The target was a thioredoxin family protein from Bacillaceae.

Target sequence: MDKVYFYTKENCSLCDDAEAFLEMFQQDYEFEIEKRDIYTNDDWLEKYHLLIPVITIKDIELDCEHVDYGTLQRTIEDNLPIRKR

Starting binder sequence: NHNSKEALKNLKNLKKELKKIKKLFKIAKKNEDKKEALADVTTLLDMVGENHHKIHRYIKEFPKYADEYLKEKIKYDALHKELVKEYKKLKQ

Predicted starting complex, target first:
Amino acid sequence: MDKVYFYTKENCSLCDDAEAFLEMFQQDYEFEIEKRDIYTNDDWLEKYHLLIPVITIKDIELDCEHVDYGTLQRTIEDNLPIRKR
Amino acid sequence: NHNSKEALKNLKNLKKELKKIKKLFKIAKKNEDKKEALADVTTLLDMVGENHHKIHRYIKEFPKYADEYLKEKIKYDALHKELVKEYKKLKQ
């Protein structure tokens, strides 16, 4: 199953919105969400602290400038399989 | 006009917050209690992140003022680098 990496932290409203979008798309597309709290890893903190929420889908990295419903939808549709139900 | 007043108010608030964060950072760096200093620096990192997100939003909302906001972004980026450096030092 394809993995989507989600870099986030506590008390981040943009991150909460991004997580909700991912969970909604997970109903129609087949992928697993791996949630990564940046404060649990110094390399993640240094790299992603100003960019969160950051979502990695295949080789594509979407940061806070690009994480919105339409961009996520298009990126997921183009790269992840439709869920068979 | 109303949009210009809002853009300038937001810019003033960003400058005020930067000054506040810098003052609190100086205090945190002098605190010999590493656990307390780490908590303070973490709070300051979050404040910088919040204001950095605001700057990105304000540039989109008020493109006429983008140059002024970008000048503030540069200052927040510099402060962020210093805060991350101190955070890593205090965790060791």
């Amino acid at each position: 199953m394809d993995k989507v990496y989600f870099y986030t932290k506590e008390n981040c409203s943009l991150c909460d919105d991004a997580e909700a979008f991912l969970e909604m798309f997970q109903q129609d597309y087949e992928f697993e969400i791996e949630k990564r709290d940046i404060y649990t890893n110094d390399d993640w903190l240094e790299k992603y602290h100003l960019l969160i929420p950051v979502i990695t889908i295949k080789d594509i990295e979407l940061d806070c400038e690009h994480v919105d419903y339409g961009t996520l939808q298009r990126t997921i549709e183009d790269n992840l399989p439709i869920r068979k139900r | 006009n109303h949009n210009s007043k809002e853009a300038l108010k937001n810019l003033k608030n960003l400058k005020k917050e930067l000054k506040k964060i810098k003052k609190l950072f100086k205090i945190a760096k002098k605190n010999e209690d590493k656990k307390e200093a780490l908590a303070d620096v973490t709070t300051l990192l979050d404040m910088v992140g919040e204001n950095h997100h605001k700057i990105h939003r304000y540039i989109k909302e008020f493109p006429k003022y983008a140059d002024e906001y970008l000048k503030e972004k540069i200052k927040y980026d510099a402060l962020h680098k210093e805060l991350v450096k101190e955070y890593k030092k205090l965790k060791q």

Every structure and every effect on binding described here was predicted by computation, and none was measured.

## Mutant 1: Y87R

The starting binder served as the first template. Its Y87, on helix 3, rested against target Y39 and L45. The Y87R mutant seemed to bind about as strongly in the prediction, and the template stayed.

Arginine kept the target L45 contact, hydrogen bonded to the backbone of Y39 and formed a salt bridge with D42, while binder D46 settled against Y39. The new polar bonds may simply have offset the lost ring packing.

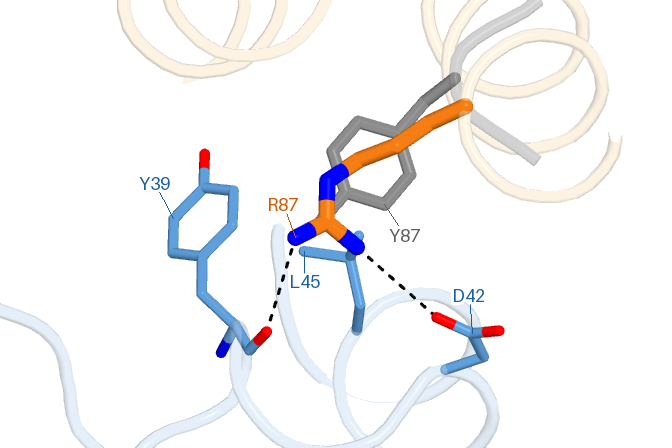
Y87R beside target Y39, D42 and L45, with the old side chain gray, the new one orange and target residues blue. Dashes in these pictures mark polar contacts in a single prediction; the text goes by what most predictions agree on, which may be fewer bonds.

## Mutant 2: K91S

Binder K91, near the end of helix 3, lay against target D42 and formed a salt bridge with it. Honestly, K91S looked like a wash for predicted binding, and it was not kept.

The short serine hardly reached D42. The salt bridge was probably worth little, as is common where water competes for both charges.

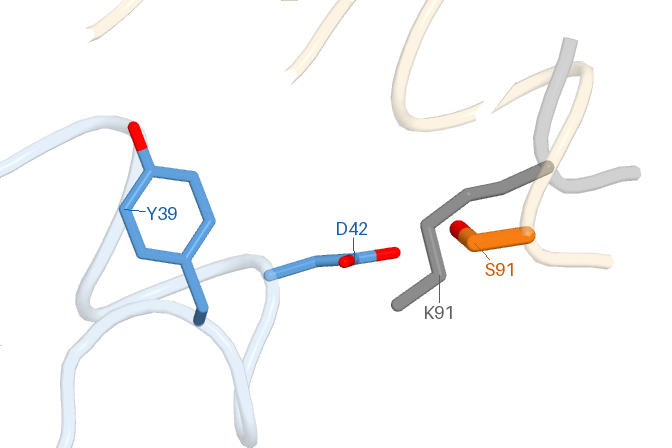
K91S with target Y39 and D42.

## Mutant 3: H52M

On helix 2, binder H52 leaned on target L50. What H52M did to modelled binding was essentially nothing, so histidine stayed.

Methionine covered the same leucine, and binder K60 gained a hydrogen bond to the backbone of target E65. Either side chain apparently offered L50 enough surface.

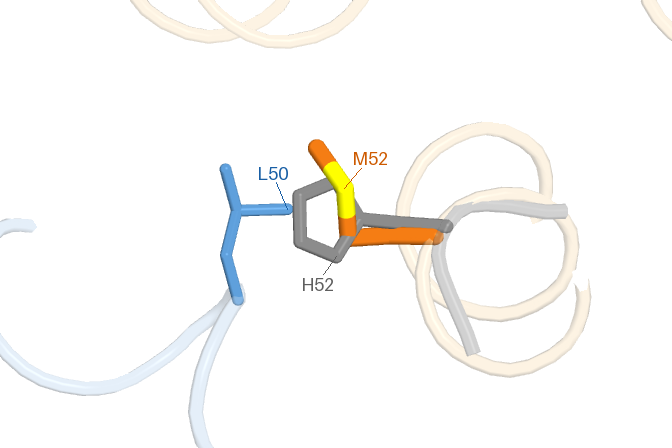
H52M with target L50.

## Mutant 4: L45F and D46E

Both mutations lay on helix 2. Binder L45 touched target H49 and hydrogen bonded to it through the backbone, while binder D46 made a salt bridge with target K9 and a hydrogen bond to Y39. This mutant seemed to bind less strongly than the template in the prediction and was dropped.

Its placement on the target was too uncertain to read contacts from. Both side chains had grown, so crowding was plausible, but neither could be blamed individually.

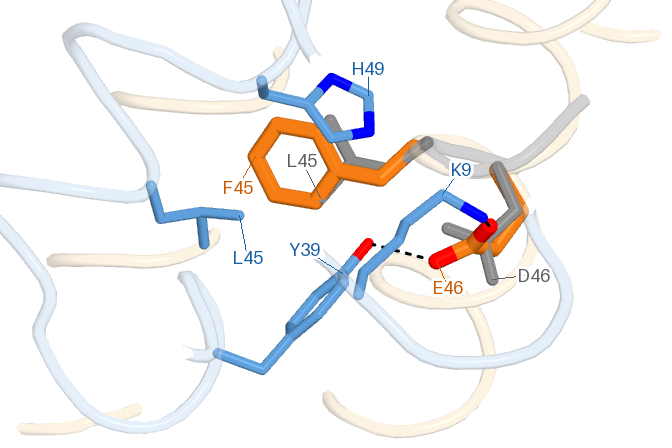
L45F and D46E with target K9, Y39, L45 and H49.

## Mutant 5: D77S and K91Y

On helix 3, binder D77 only grazed target L50, and K91 paired with target D42. Honestly, this mutant looked like a large step backward in predicted binding, and it was discarded.

No reliable binding arrangement emerged. Since K91S had been harmless, losing the salt bridge was an unlikely explanation. The bulky tyrosine, the serine at 77 or their combination could have been responsible.

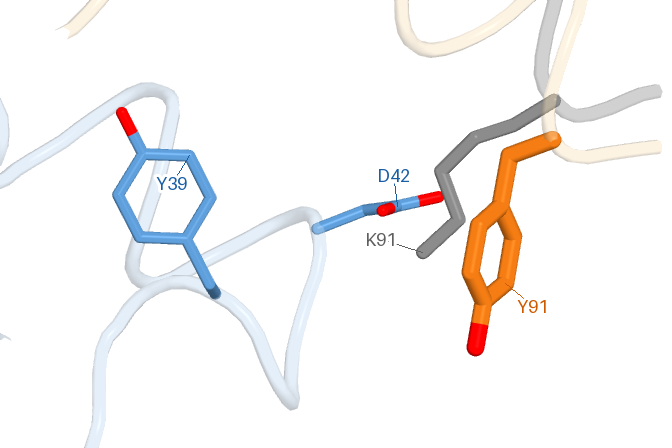
K91Y with target Y39 and D42.

## Mutant 6: Y87I

The ring of binder Y87 lay against target Y39 and L45. What Y87I did to predicted binding was reduce it sharply, and the template stood.

The binder no longer had a well-defined position. With arginine tolerated here, hydrophobicity alone was evidently not the requirement. Isoleucine, shorter and branched close to the backbone, probably lacked the reach or shape for this patch.

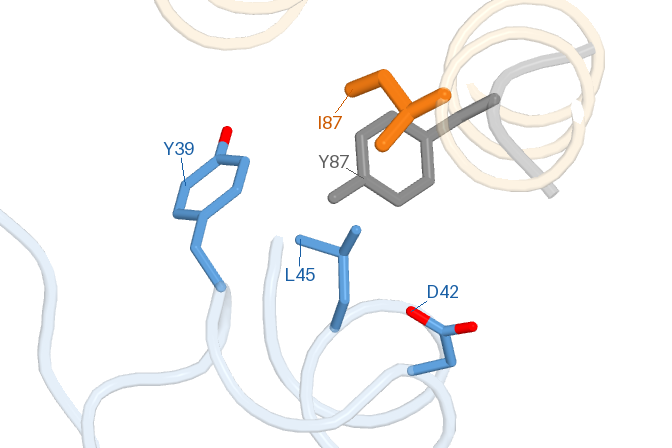
Y87I with target Y39, D42 and L45.

## Mutant 7: K91R

Binder K91 met target D42 through both packing and charge. The K91R mutant seemed to match the template in predicted strength and was not adopted.

Arginine preserved the salt bridge without the packing. As with serine, the result suggested that this pairing contributed little.

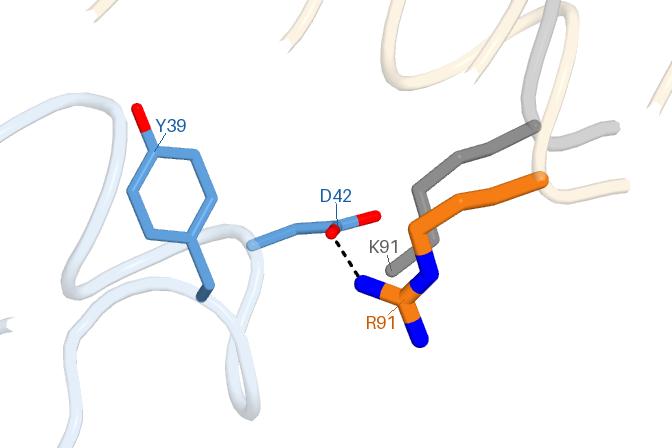
K91R with target Y39 and D42.

## Mutant 8: D77E, Y87H and K91L

Along helix 3, binder D77 brushed target L50, Y87 covered target Y39 and L45, and K91 paired with D42. Honestly, the triple mutant looked like a wash in the prediction, leaving the template unchanged.

Glutamate still only brushed L50, and leucine made little contact with D42. Histidine retained both of the tyrosine's contacts, suggesting that another flat ring could serve at 87, although opposing effects might have cancelled.

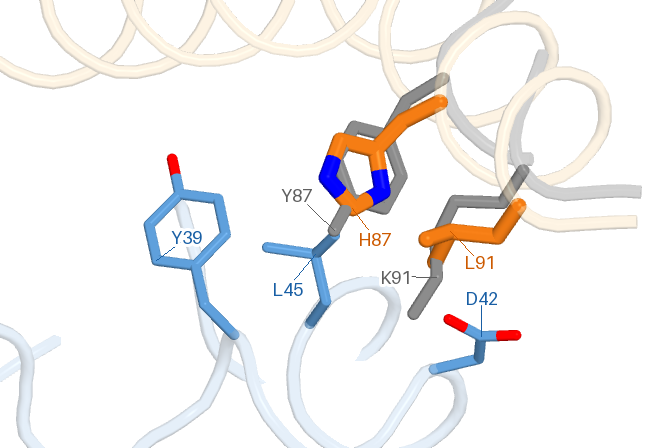
Y87H and K91L with target Y39, D42 and L45.

## Mutant 9: I27K, H56L and H80K

Binder I27, on helix 1, had no lasting contact with the target. H56, on helix 2, touched and hydrogen bonded to target E65. H80, on helix 3, sat against target H49 and L50 and hydrogen bonded to H49. What these mutations did to predicted binding was improve it, and all three entered the template.

K27 remained out of contact, and L56 lay against E65 without the hydrogen bond. K80 still covered H49 and L50, but now bonded to the backbone of target E46. Lysine's long nonpolar stem and hydrogen-donating tip plausibly suited that spot, though the gain could not be assigned to one mutation.

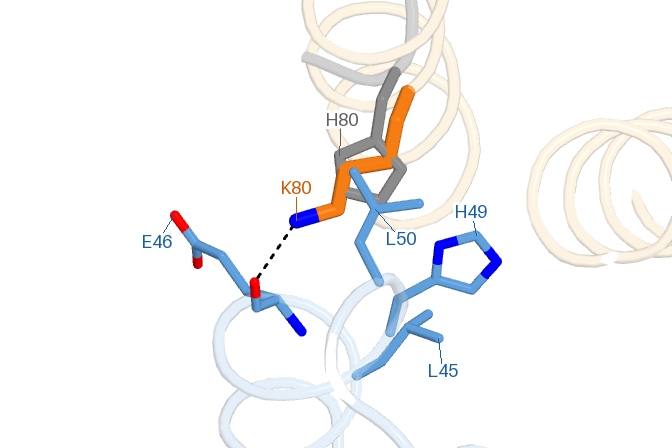
H80K with target L45, E46, H49 and L50.

## Mutant 10: Y76L and Y87R

On helix 3, binder Y76 made no consistent target contact, while Y87 still rested on target Y39 and L45. This mutant seemed to bind more strongly in the prediction and became the template.

L76 also stayed clear of the target. R87 again touched target L45, bonded to the Y39 backbone and paired with D42. Helix 2 made new contacts too: binder L45 with target Y39, binder V48 with target H49, and a hydrogen bond from binder H52 to the target L50 backbone. Because Y87R alone had been neutral, the gain may have depended on Y76L or the previous three mutations, perhaps through a shift in how the helices sat.

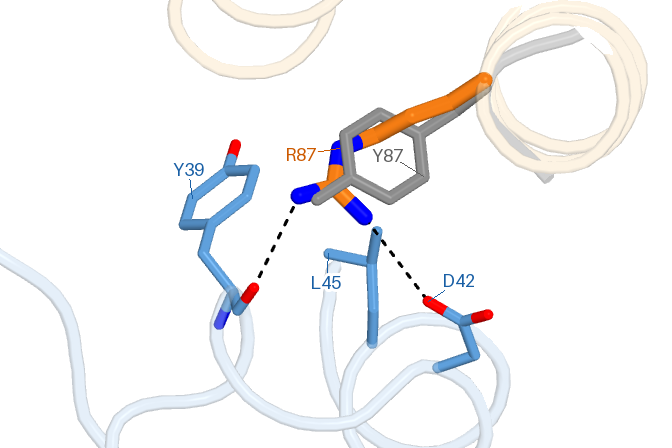
Y87R with target Y39, D42 and L45.

## Mutant 11: H53Q

Binder H53, on helix 2, nestled against target L14 and C64 and hydrogen bonded to the backbone of I52. Honestly, H53Q looked like a step backward for modelled binding, so histidine remained.

Glutamine kept the hydrogen bond but lost both packing contacts. Binder H52 and D77 also lost their respective hydrogen bond and packing with target L50. The site apparently needed the fit of the compact ring as well as a polar group.

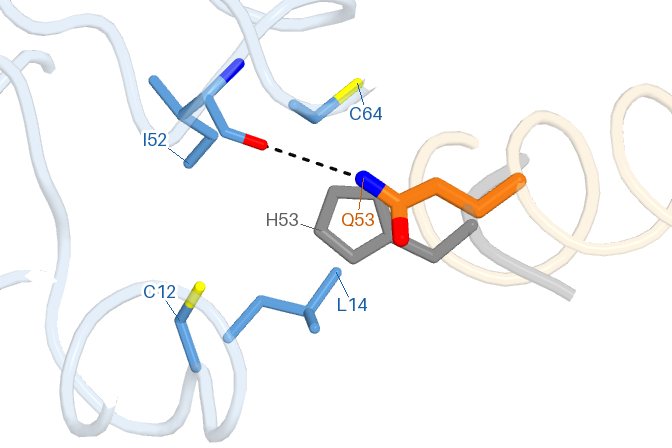
H53Q with target C12, L14, I52 and C64.

## Mutant 12: L45S, D46P and K91H

Binder L45 now touched target Y39 and H49 and kept its backbone-mediated bond to H49. Binder D46 engaged target K9 and Y39, and K91 paired with D42. What this mutant did to predicted binding was reduce it drastically, and it was set aside.

No dependable complex was obtained. Serine removed nonpolar surface, while proline removed the acid and could have distorted helix 2. These were likelier causes than the change at the fairly tolerant position 91, but none was tested alone.

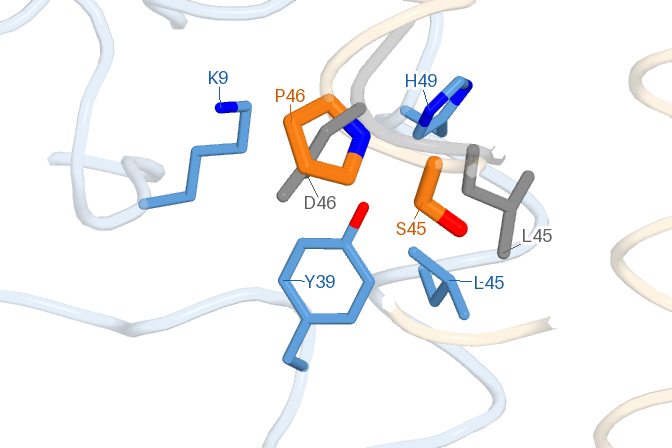
L45S and D46P, laid onto the template's pose, with target K9, Y39, L45 and H49.

## Mutant 13: H53Y and K88N

Binder H53 contacted target L14, C64 and the I52 backbone. K88, on helix 3, touched target D42 and formed a salt bridge with E46. The double mutant seemed to bind far less strongly in the prediction and was rejected.

Where it sat on the target was unclear. Tyrosine may have been too large for the histidine's site, and asparagine gave up a positive charge beside two acids. Either could have mattered.

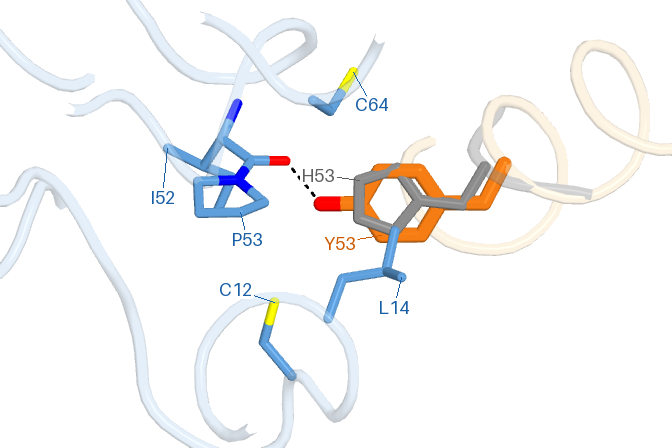
H53Y with target C12, L14, I52, P53 and C64.

## Mutant 14: D77E

In this template, binder D77 on helix 3 rested against target L50. Honestly, D77E looked like an improvement in predicted binding, and it was carried forward.

Glutamate touched the same leucine, so the contacts did not explain the gain. Its extra methylene or greater preference for helices might have helped. The mutation had been part of a neutral combination in mutant 8, so its value may have depended on the surrounding sequence.

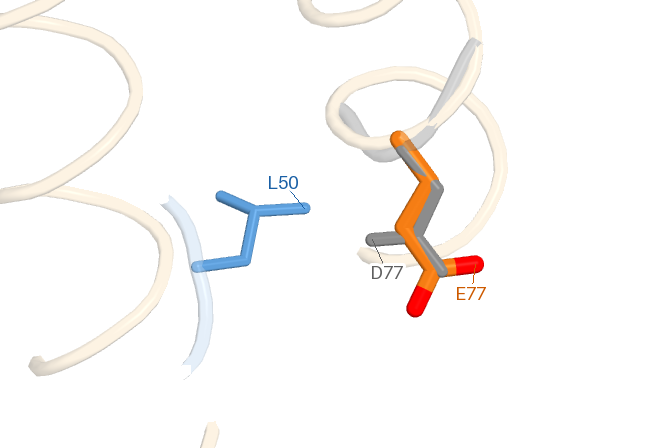
D77E with target L50.

## Mutant 15: K80F

Binder K80 lay across target H49 and L50 and hydrogen bonded to the E46 backbone. What K80F did to computed binding was reduce it, and lysine stayed.

Phenylalanine touched all three residues but could not make the hydrogen bond. Binder H53 picked up a contact with target C64, while binder V48 lost target H49 and binder K88 lost target D42. Nonpolar bulk apparently could not replace a polar anchor here.

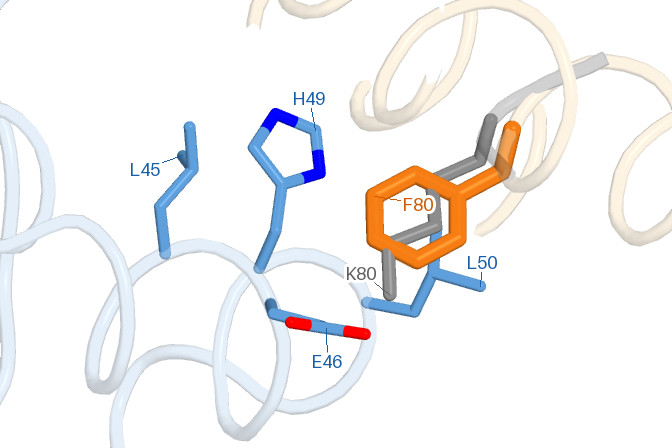
K80F with target L45, E46, H49 and L50.

## Mutant 16: K80M and R87A

Binder K80 bonded to the target E46 backbone and covered H49 and L50. R87 engaged the target Y39 backbone, D42 and L45. This mutant seemed to bind much more weakly in the prediction, and the template was retained.

It had no trustworthy position on the target. Methionine lacked lysine's hydrogen-donating tip, and alanine removed nearly all the reach at 87. Both losses fitted earlier results, but their shares could not be separated.

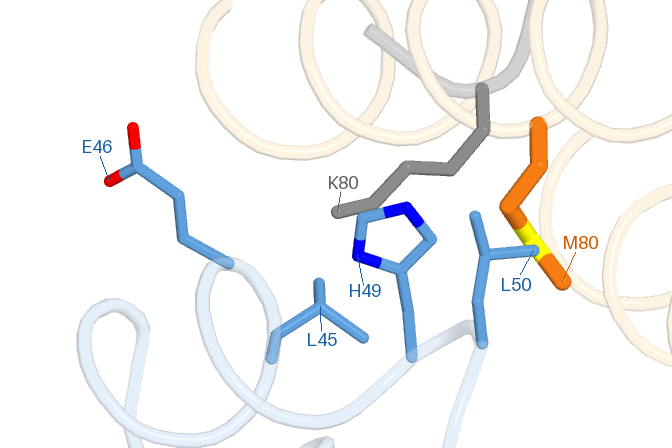
K80M with target L45, E46, H49 and L50.

## The resulting design

The best design was mutant 14, carrying I27K, H56L, Y76L, D77E, H80K and Y87R. It was predicted to bind far better than the starting binder, with a confidently modelled interface.

Final binder sequence: NHNSKEALKNLKNLKKELKKIKKLFKKAKKNEDKKEALADVTTLLDMVGENHHKILRYIKEFPKYADEYLKEKIKLEALKKELVKERKKLKQ

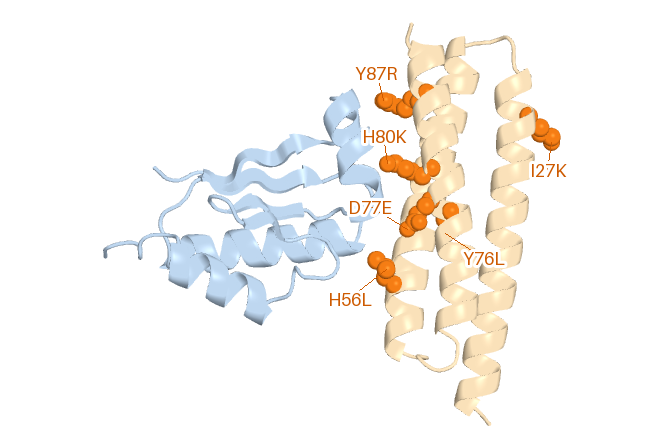
The final complex, with the target pale blue, the binder pale orange and the side chains that differ from the start as orange spheres.

## What the target wanted

The predictions favored side chains that combined packing with a hydrogen bond, often to the target's backbone. On helix 3, lysine at binder position 80 did this across target E46, H49 and L50. Position 87 needed reach or a flat ring beside target Y39 and L45: tyrosine, histidine and arginine all served, with arginine also pairing with D42. Glutamate was preferred to aspartate at 77, beside target L50, in the later template.

On helix 2, the predictions favored histidine at 53, against target L14 and the I52 backbone. Binder L45 and D46 were best left in place facing target K9, Y39 and H49, although they were only changed together. Binder T42, V48, H52, L56 and K88 completed the interface. Position 52 also accepted methionine, and the salt bridge at 91 appeared dispensable.

The predictions argued against isoleucine at 87, glutamine at 53 and phenylalanine at 80. With less certainty, because they came in combinations, they also disfavored alanine at 87, methionine at 80, tyrosine at 53 or 91, serine at 77, asparagine at 88, and larger, smaller or helix-breaking replacements at 45 and 46.